Scientist: Let's start with how the design sits. The target is a NIPSNAP domain-containing protein from Nevskiaceae, perhaps one domain of it, and the binder is a 75-residue minibinder.
Target sequence: MSVFLVDRLIARPGRARELLRAYRERYVPGAQARGLRLERTLLSPPLWLEEQSNTLEFVWAMDGAAGFWAMTLQARPDPAMQGWWREAQELIESRERYLCAAVEELPSC
Starting binder sequence: SEEARRRARDLAGEWMLEYATQKSRDPFENEPVREALLSLQEKLIELAFELLSGGMSEEEARRAVLKFIRERIRQ

Predicted starting complex, target first:
């Protein structure tokens, strides 16, 4: 069963391009090395705003709950990966992360 | 067997995640809880394997493993 990590970041006004670049340069390679697969990168609203906030959503896939814990265990000895969030605080207005499953892979209600 | 150990690993992961997300959708918000679960992971897998191999149903094993976690990790 696939498990998805949704990483939803509201960029500070006018900072969304910087945030996307920082995320791609500083977070994505480590996440991929830990076995996460980036399936979708989305921007809302669907245009770059110069004076208002955009939201970026990154949808990551992994191999079930065991995949989540394996990724988390690998991240423990890599402070650079955990530290990027603190360095990115100047770009981020708020952040929400949550796990999902595809409804089709769940028991019927 | 290898299949039984793989199943125990998958189930333990699911029950660990169930515990970790009971109060928050953000799986990283409770760092002390997450770290405690990781430190217990191999023991939880072994416990799940022993319970299921001993004939316990998955639902019974789930309850026993979650109880074990709650007793080891204070909130």
């Amino acid at each position: 069963m696939s498990v998805f990590l949704v990483d939803r970041l509201i960029a500070r006004p006018g900072r969304a391009r910087e945030l996307l670049r920082a995320y791609r340069e500083r977070y994505v390679p480590g996440a991929q090395a830990r076995g996460l697969r980036l399936e979708r990168t989305l921007l809302s609203p669907p245009l770059w705003l110069e004076e208002q906030s955009n939201t970026l959503e990154f949808v990551w896939a992994m191999d079930g709950a065991a995949g989540f814990w394996a990724m988390t265990l690998q991240a423990r000895p890599d402070p650079a990966m955990q530290g990027w969030w603190r360095e990115a605080q100047e770009l981020i207005e708020s952040r929400e992360r949550y796990l999902c499953a595809a409804v089709e892979e769940l028991p019927s209600c | 067997s290898e299949e039984a150990r793989r199943r125990a690993r998958d189930l333990a992961g699911e029950w660990m995640l169930e515990y970790a997300t009971q109060k928050s959708r953000d799986p990283f918000e409770n760092e002390p809880v997450r770290e405690a679960l990781l430190s217990l992971q191999e023991k939880l897998i072994e416990l799940a394997f022993e319970l299921l191999s001993g004939g316990m149903s998955e639902e019974e094993a789930r309850r026993a493993v979650l109880k074990f976690i709650r007793e080891r990790i204070r909130q």

Colleague: The binder lays two helices and the loop between them against a target helix, running from A65 to R76, and neighboring strands that include L5 and R97 to L99. From binder helix 1, L17 packs on A65, F68, W69 and L99, M16 and A20 pack on W69, E14 packs on A65, and the backbone of G13 hydrogen-bonds to W69. In the loop, F28 packs on L5, F68, M71 and R97, beside P27 on F68 and L99. From binder helix 2, L37 and L38 cover W69, L38 also reaches T72 and L73, R34 packs on T72, and E35 forms a salt bridge with R76. The structures and the outcome of every round are computed, not measured: each change is judged from the predicted complex and how good its interface looks.

Scientist: Call that design the parent. Round one is L17->Y + L37->F. L17 touches A65, F68, W69 and L99, and L37 touches W69. How would binding shift?

Colleague: It would probably weaken, and by a large margin, so the parent stays. The model finds no reliable placement for this variant, so there are no new contacts to read. One inference is that two bulky aromatic rings are too large for space that leucines fill.

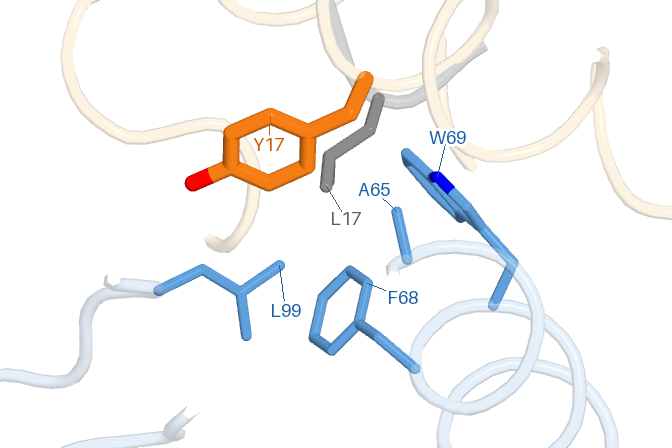
Close-up of L17->Y, with the old side chain in gray, the new one in orange and target residues A65, F68, W69 and L99 in blue. Dashes in these pictures mark polar contacts in a single prediction; the description keeps to bonds found in a majority of the models.

Scientist: Next round, D26->Y + L38->Q. D26 only grazes R97, while L38 packs on W69, T72 and L73. Does this variant bind less well than the parent?

Colleague: Yes, less well by prediction, and the parent stays. Y26 now packs on Y98. Q38 hydrogen-bonds to T72 and to the backbone of W69, and still packs on W69 and L73. Nearby, E29 gains a salt bridge with R97, but P27 loses F68. The new polar contacts may not repay the greasy packing L38 gives up, though the two changes can't be separated.

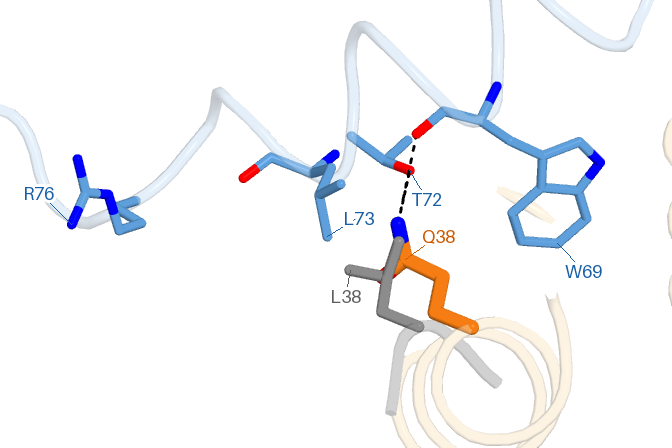
Close-up of L38->Q with target residues W69, T72, L73 and R76.

Scientist: Now E14->K + L17->M + L38->I + Q41->E. E14 packs on A65, L17 and L38 hold the places we've described, and Q41 brushes W69. Is binding lost?

Colleague: It declines, according to the predictions, and the parent stays. K14 still packs on A65, and E41 still only brushes W69. M17 keeps A65, F68 and L99 but drops W69, while I38 keeps its contacts and adds R76. The lost W69 contact may matter, but the contacts don't settle which change is to blame.

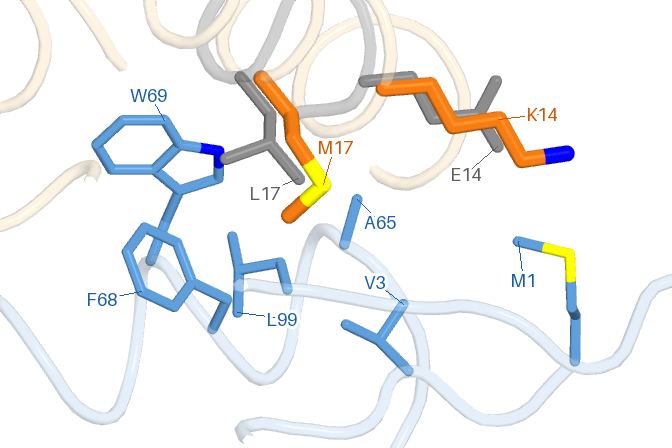
Close-up of L17->M + E14->K with target residues M1, V3, A65, F68, W69 and L99.

Scientist: Consider D10->G + E14->D + M16->L + R34->K. D10 skims A66, E14 packs on A65, M16 on W69 and R34 on T72. Does it raise, lower or preserve binding?

Colleague: It lowers predicted binding, so the parent carries on. The modelled pose is too uncertain to give contacts. Glycine tends to loosen a helix, so G10 may contribute, but nothing here isolates it.

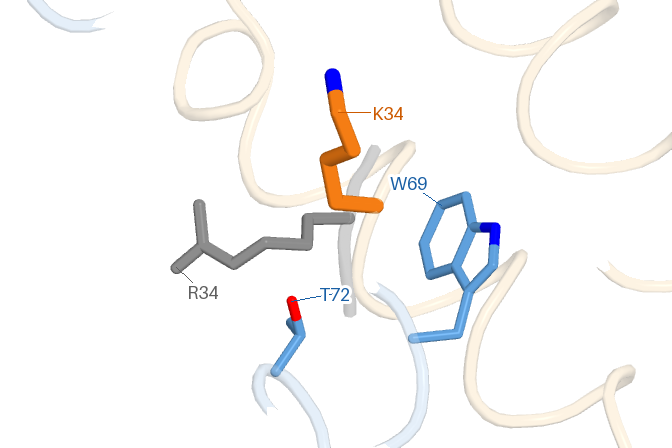
Close-up of R34->K with target residues W69 and T72.

Scientist: Label this one as gain, loss or neutral: D10->R + R25->G + F28->K + L38->I. D10 skims A66 and R25 skims R97 and Y98. F28 packs on L5, F68, M71 and R97, and L38 on W69, T72 and L73.

Colleague: Loss, as predicted, and the parent is unchanged. Again the placement can't be trusted, so the new contacts are unknown. K28 probably suits the spot poorly, since it swaps an aromatic ring for a positive charge close to the target's own R97.

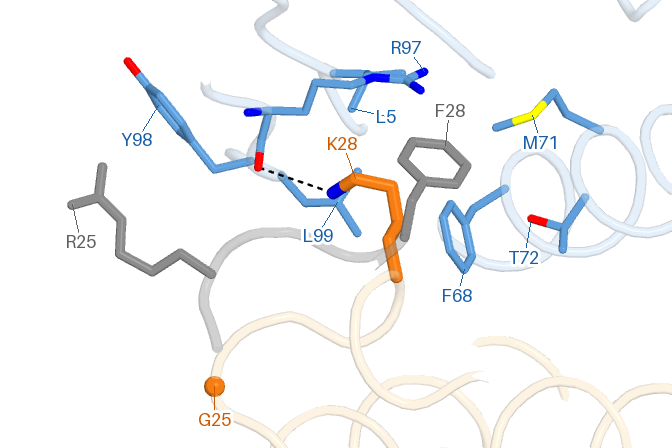
Close-up of F28->K + R25->G with target residues L5, F68, M71, T72, R97, Y98 and L99.

Scientist: How would binding shift with E14->M + R25->N + R34->Q + L37->M? E14 sits on A65, R25 skims R97 and Y98, R34 packs on T72 and L37 on W69.

Colleague: It would probably not shift, and the parent is kept. M14 packs on A65 and the target's M1, Q34 on W69 and T72, and M37 still on W69. N25 touches nothing steadily. Methionine is greasy like leucine, which may be why position 37 accepts it.

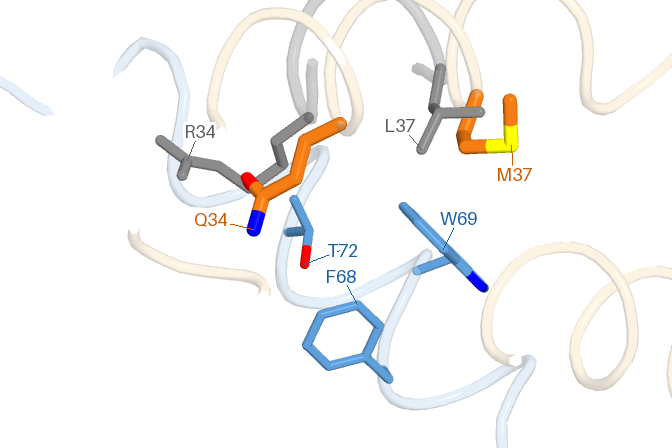
Close-up of R34->Q + L37->M with target residues F68, W69 and T72.

Scientist: Then R9->L + D26->N + F28->Y + R34->P. R9 skims A66, D26 grazes R97, F28 holds its loop contacts and R34 packs on T72. Does the variant bind less well than the parent?

Colleague: Yes, the predictions put it lower, and the parent stays. The whole pose shifts. L9 packs on A66, the N26 side chain hydrogen-bonds to the backbone of R97, and Y28 keeps F68, M71 and R97 but not L5. P34 has no steady contact, and P27 loses F68 and L99. Proline fits poorly inside a helix, so P34 is a suspect, though not a proven one.

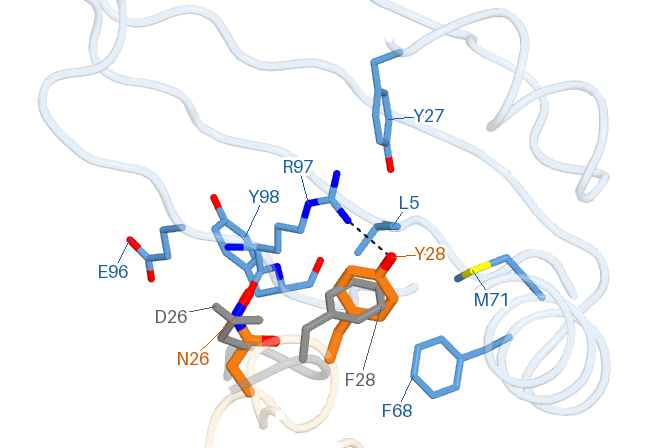
Close-up of F28->Y + D26->N with target residues L5, Y27, F68, M71, E96, R97 and Y98.

Scientist: A lighter pair: D10->E + R25->Q. D10 skims A66, and R25 skims R97 and Y98. Is binding lost?

Colleague: No, it's predicted to be preserved, with the parent retained. Neither E10 nor Q25 keeps a steady target contact. The old residues touched so little that there was probably not much to lose.

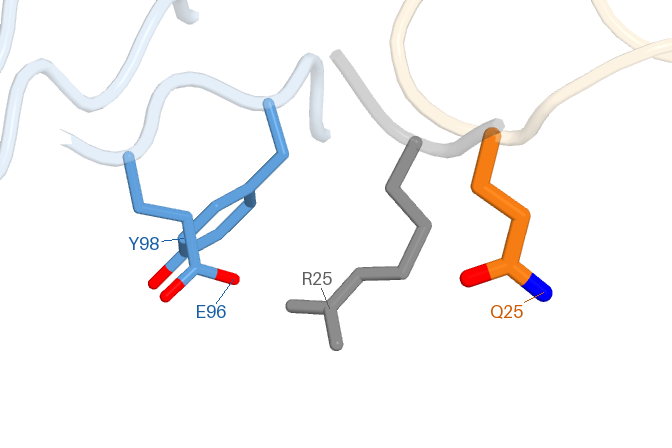
Close-up of R25->Q with target residues E96 and Y98.

Scientist: Consider E14->K + Q41->M, where E14 packs on A65 and Q41 brushes W69. Raise, lower or preserve?

Colleague: It preserves predicted binding, and the parent stays. K14 still packs on A65, and M41 brushes W69 and L73. Position 14 seems indifferent to the sign of its charge, which makes K14 a less likely culprit in the earlier round that carried it.

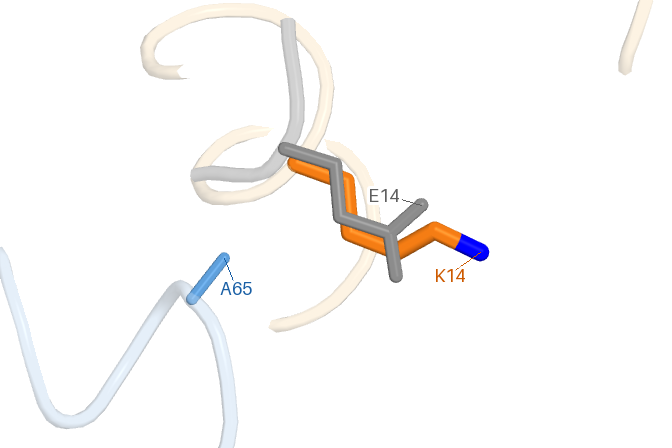
Close-up of E14->K with target residue A65.

Scientist: Label L17->Q + F28->L. L17 packs on A65, F68, W69 and L99, and F28 on L5, F68, M71 and R97.

Colleague: Loss, and a large one by prediction, so the parent holds. The model gives no dependable pose. Q17 puts a polar group among mostly greasy neighbors, and L28 gives up an aromatic ring. Either could hurt, and the round can't divide the blame.

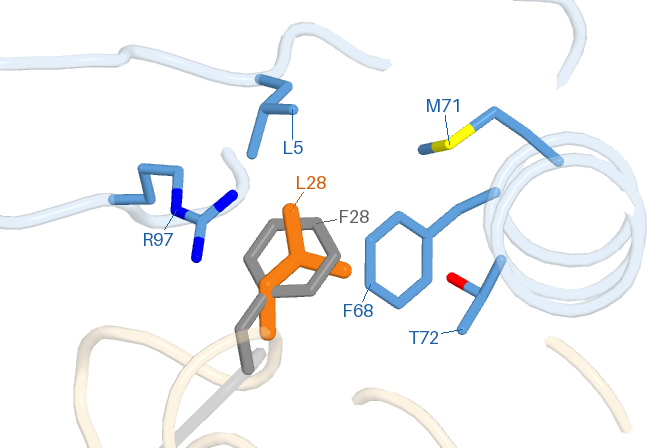
Close-up of F28->L with target residues L5, F68, M71, T72 and R97.

Scientist: How would binding shift with G13->S + D26->N? The backbone of G13 hydrogen-bonds to W69, and D26 only grazes R97.

Colleague: It would probably strengthen, so this variant becomes the new parent. S13 keeps the backbone hydrogen bond and adds packing on A65 and A66. The N26 side chain hydrogen-bonds to the backbone of R97. F28 gains Y98 and L99 but leaves M71, and R34 leaves T72. Serine is probably small enough to fit beside the alanines, but the two changes share the credit.

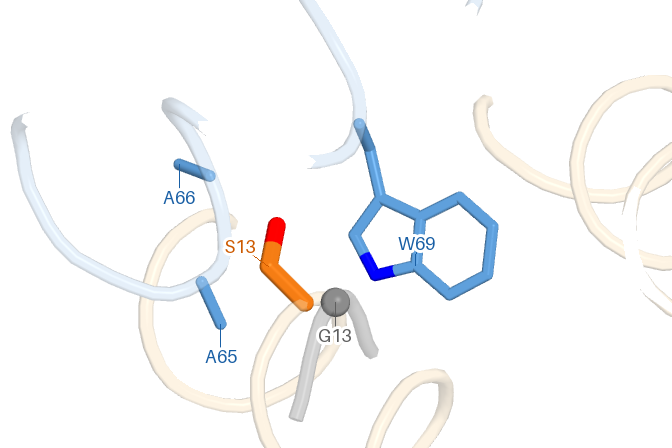
Close-up of G13->S with target residues A65, A66 and W69.

Scientist: On that new parent, L37->Q + Q41->V. L37 packs on W69, and Q41 brushes it. Does the variant bind less well?

Colleague: Yes, less well by prediction, and the S13, N26 parent stays. Q37 still packs on W69, while V41 has no steady contact. A polar side chain against W69's large ring is probably a poorer match than leucine.

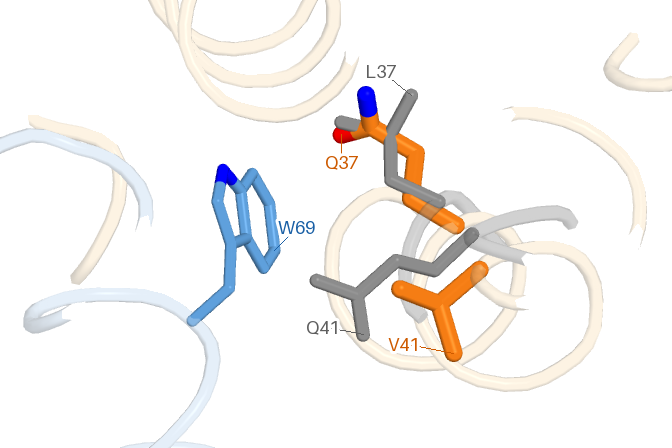
Close-up of L37->Q + Q41->V with target residue W69.

Scientist: Is binding lost with S13->E + E58->R? S13 packs on A65 and A66 and keeps its backbone bond to W69. E58, in helix 3, touches nothing.

Colleague: Binding is expected to decline, and the parent stays. E13 keeps the backbone bond and packs on A66 and W69, but loses A65. R58 touches nothing either, so suspicion leans toward E13: a larger, charged side chain probably sits badly beside the alanines.

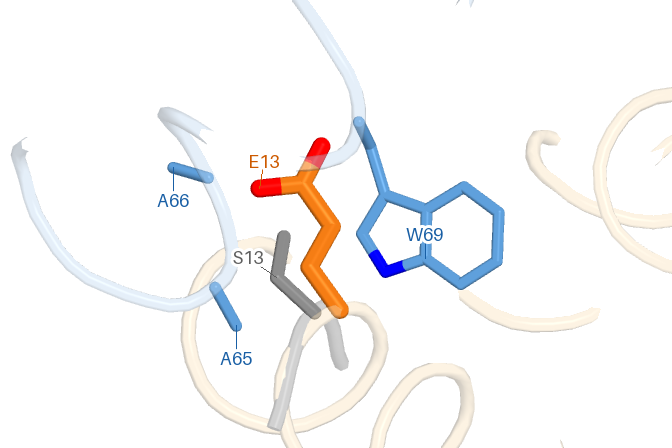
Close-up of S13->E with target residues A65, A66 and W69.

Scientist: Consider S13->L + L17->Y + N26->D + F28->T. S13 and L17 sit as before, N26 hydrogen-bonds to the backbone of R97, and F28 now packs on L5, F68, R97, Y98 and L99. What happens to binding?

Colleague: The predictions lower it, and the parent stays. L13 packs on A66 and W69. Y17 trades W69 for V3, and D26 forms a salt bridge with R97. T28 packs only on F68, with a hydrogen bond to R97. Threonine is small and has no ring, so the loop probably loses much of its packing, but four changes are mixed here.

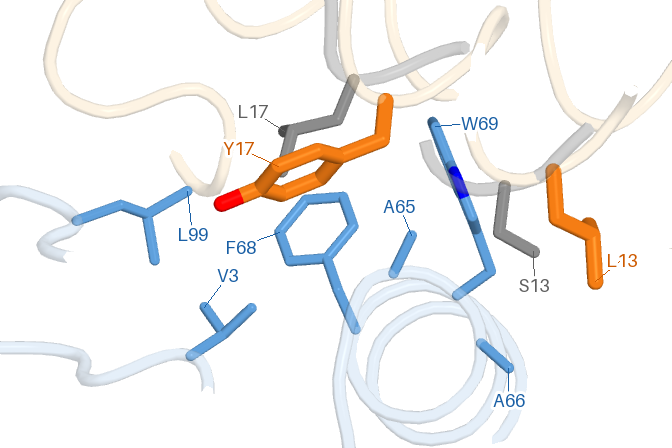
Close-up of L17->Y + S13->L with target residues V3, A65, A66, F68, W69 and L99.

Scientist: Label S13->E + F28->E + E35->S + L38->R. The first two positions hold the contacts we just covered, E35 forms the salt bridge with R76, and L38 packs on W69, T72 and L73.

Colleague: Loss, again by prediction, with the parent unchanged. E28 forms salt bridges with the target's R34 and R97 and packs on F68 and M71. R38 packs on W69 and L73 and hydrogen-bonds to the backbone of T72. S35 touches nothing steadily, so the salt bridge to R76 is gone. The new charge pairs apparently don't make up for what is lost, though no single change can be blamed.

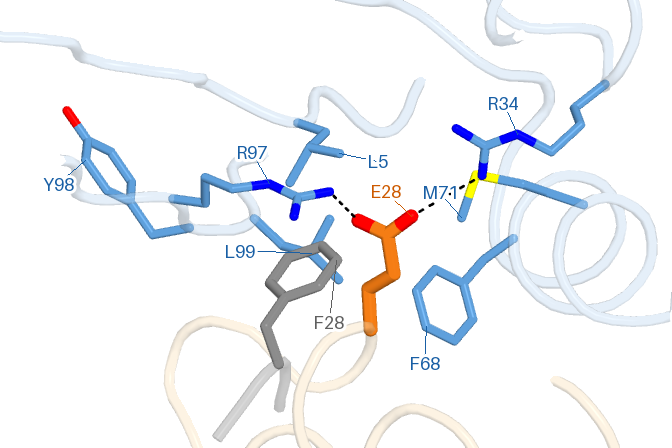
Close-up of F28->E with target residues L5, R34, F68, M71, R97, Y98 and L99.

Scientist: How would binding shift with E14->A + F28->Y + S39->D + L44->F? E14 packs on A65 and F28 on its five target neighbors, while S39 and L44 touch nothing.

Colleague: It would probably strengthen, and this becomes the parent. Y28 keeps L5, F68, R97 and L99 and adds a hydrogen bond to R97. D39 forms a salt bridge with R76, and the E29 side chain hydrogen-bonds to the backbone of R97. A14 barely reaches A65, and F44 touches nothing. An acid near R76 is a sensible charge match, but the gain belongs to the set.

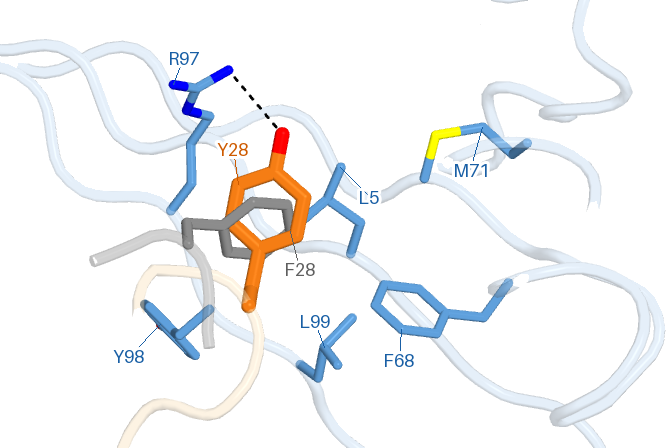
Close-up of F28->Y with target residues L5, F68, M71, R97, Y98 and L99.

Scientist: From there, S13->D + E29->S + L38->F + D39->Q. S13 keeps its place, E29 bonds to the backbone of R97, L38 packs on W69, T72, L73 and R76, and D39 pairs with R76. Does this bind less well than the parent?

Colleague: Yes, far less well by prediction, so the parent stands. D13 packs on A65, A66 and W69 and keeps the backbone bond. S29 only grazes R97, F38 keeps just W69 and L73, and Q39 has no steady contact. Uncharged glutamine can't replace the D39 salt bridge, which may be part of the loss.

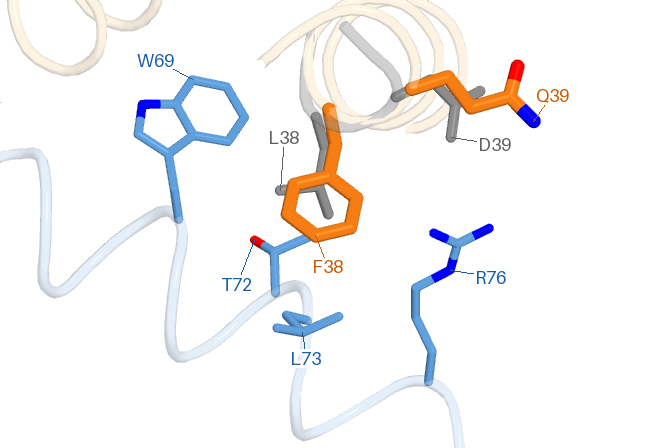
Close-up of L38->F + D39->Q with target residues W69, T72, L73 and R76.

Scientist: So which design finishes on top?

Colleague: The parent from the round before this one, carrying S13, A14, N26, Y28, D39 and F44. Its predicted binding is far stronger than the starting design's, though whether it really binds is unknown.
Final binder sequence: SEEARRRARDLASAWMLEYATQKSRNPYENEPVREALLDLQEKFIELAFELLSGGMSEEEARRAVLKFIRERIRQ

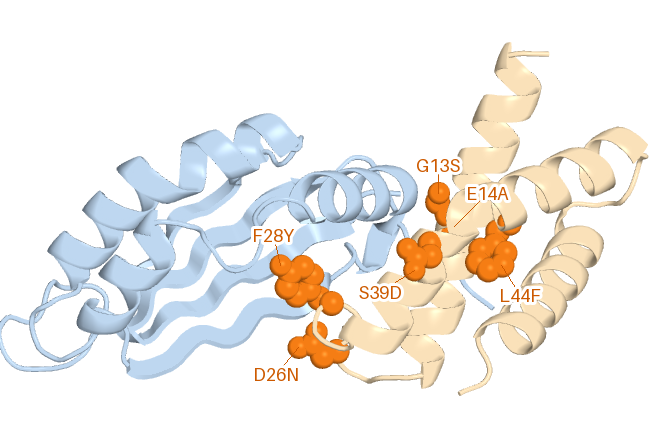
The whole final complex, with the target in pale blue, the binder in pale orange and the side chains that differ from the start as orange spheres.

Scientist: What does this target want from a binder, then?

Colleague: The predictions favor a greasy core over F68 and W69. Leucine is the best choice seen at 17 and 38: every replacement falls in a weaker round, though always alongside other changes. At 37, leucine or methionine serves, while phenylalanine and glutamine appear only in weaker rounds.

In the loop, position 28 wants an aromatic ring. Tyrosine is in the best design, although it also appears in one weaker round, and leucine, lysine, threonine and glutamate all come with losses. N26 and E29 suit the backbone of R97.

Position 13 favors a small serine, since glutamate, aspartate and leucine all sit in weaker rounds. R76 calls for acids, with E35 and D39 both pairing with it in the best design. Positions 10, 14 and 25 tolerate some swaps, so they matter less. What to avoid, as far as mixed rounds can show, is polar or charged side chains in the leucine core, bulk at 13, a lost ring at 28, and proline at 34.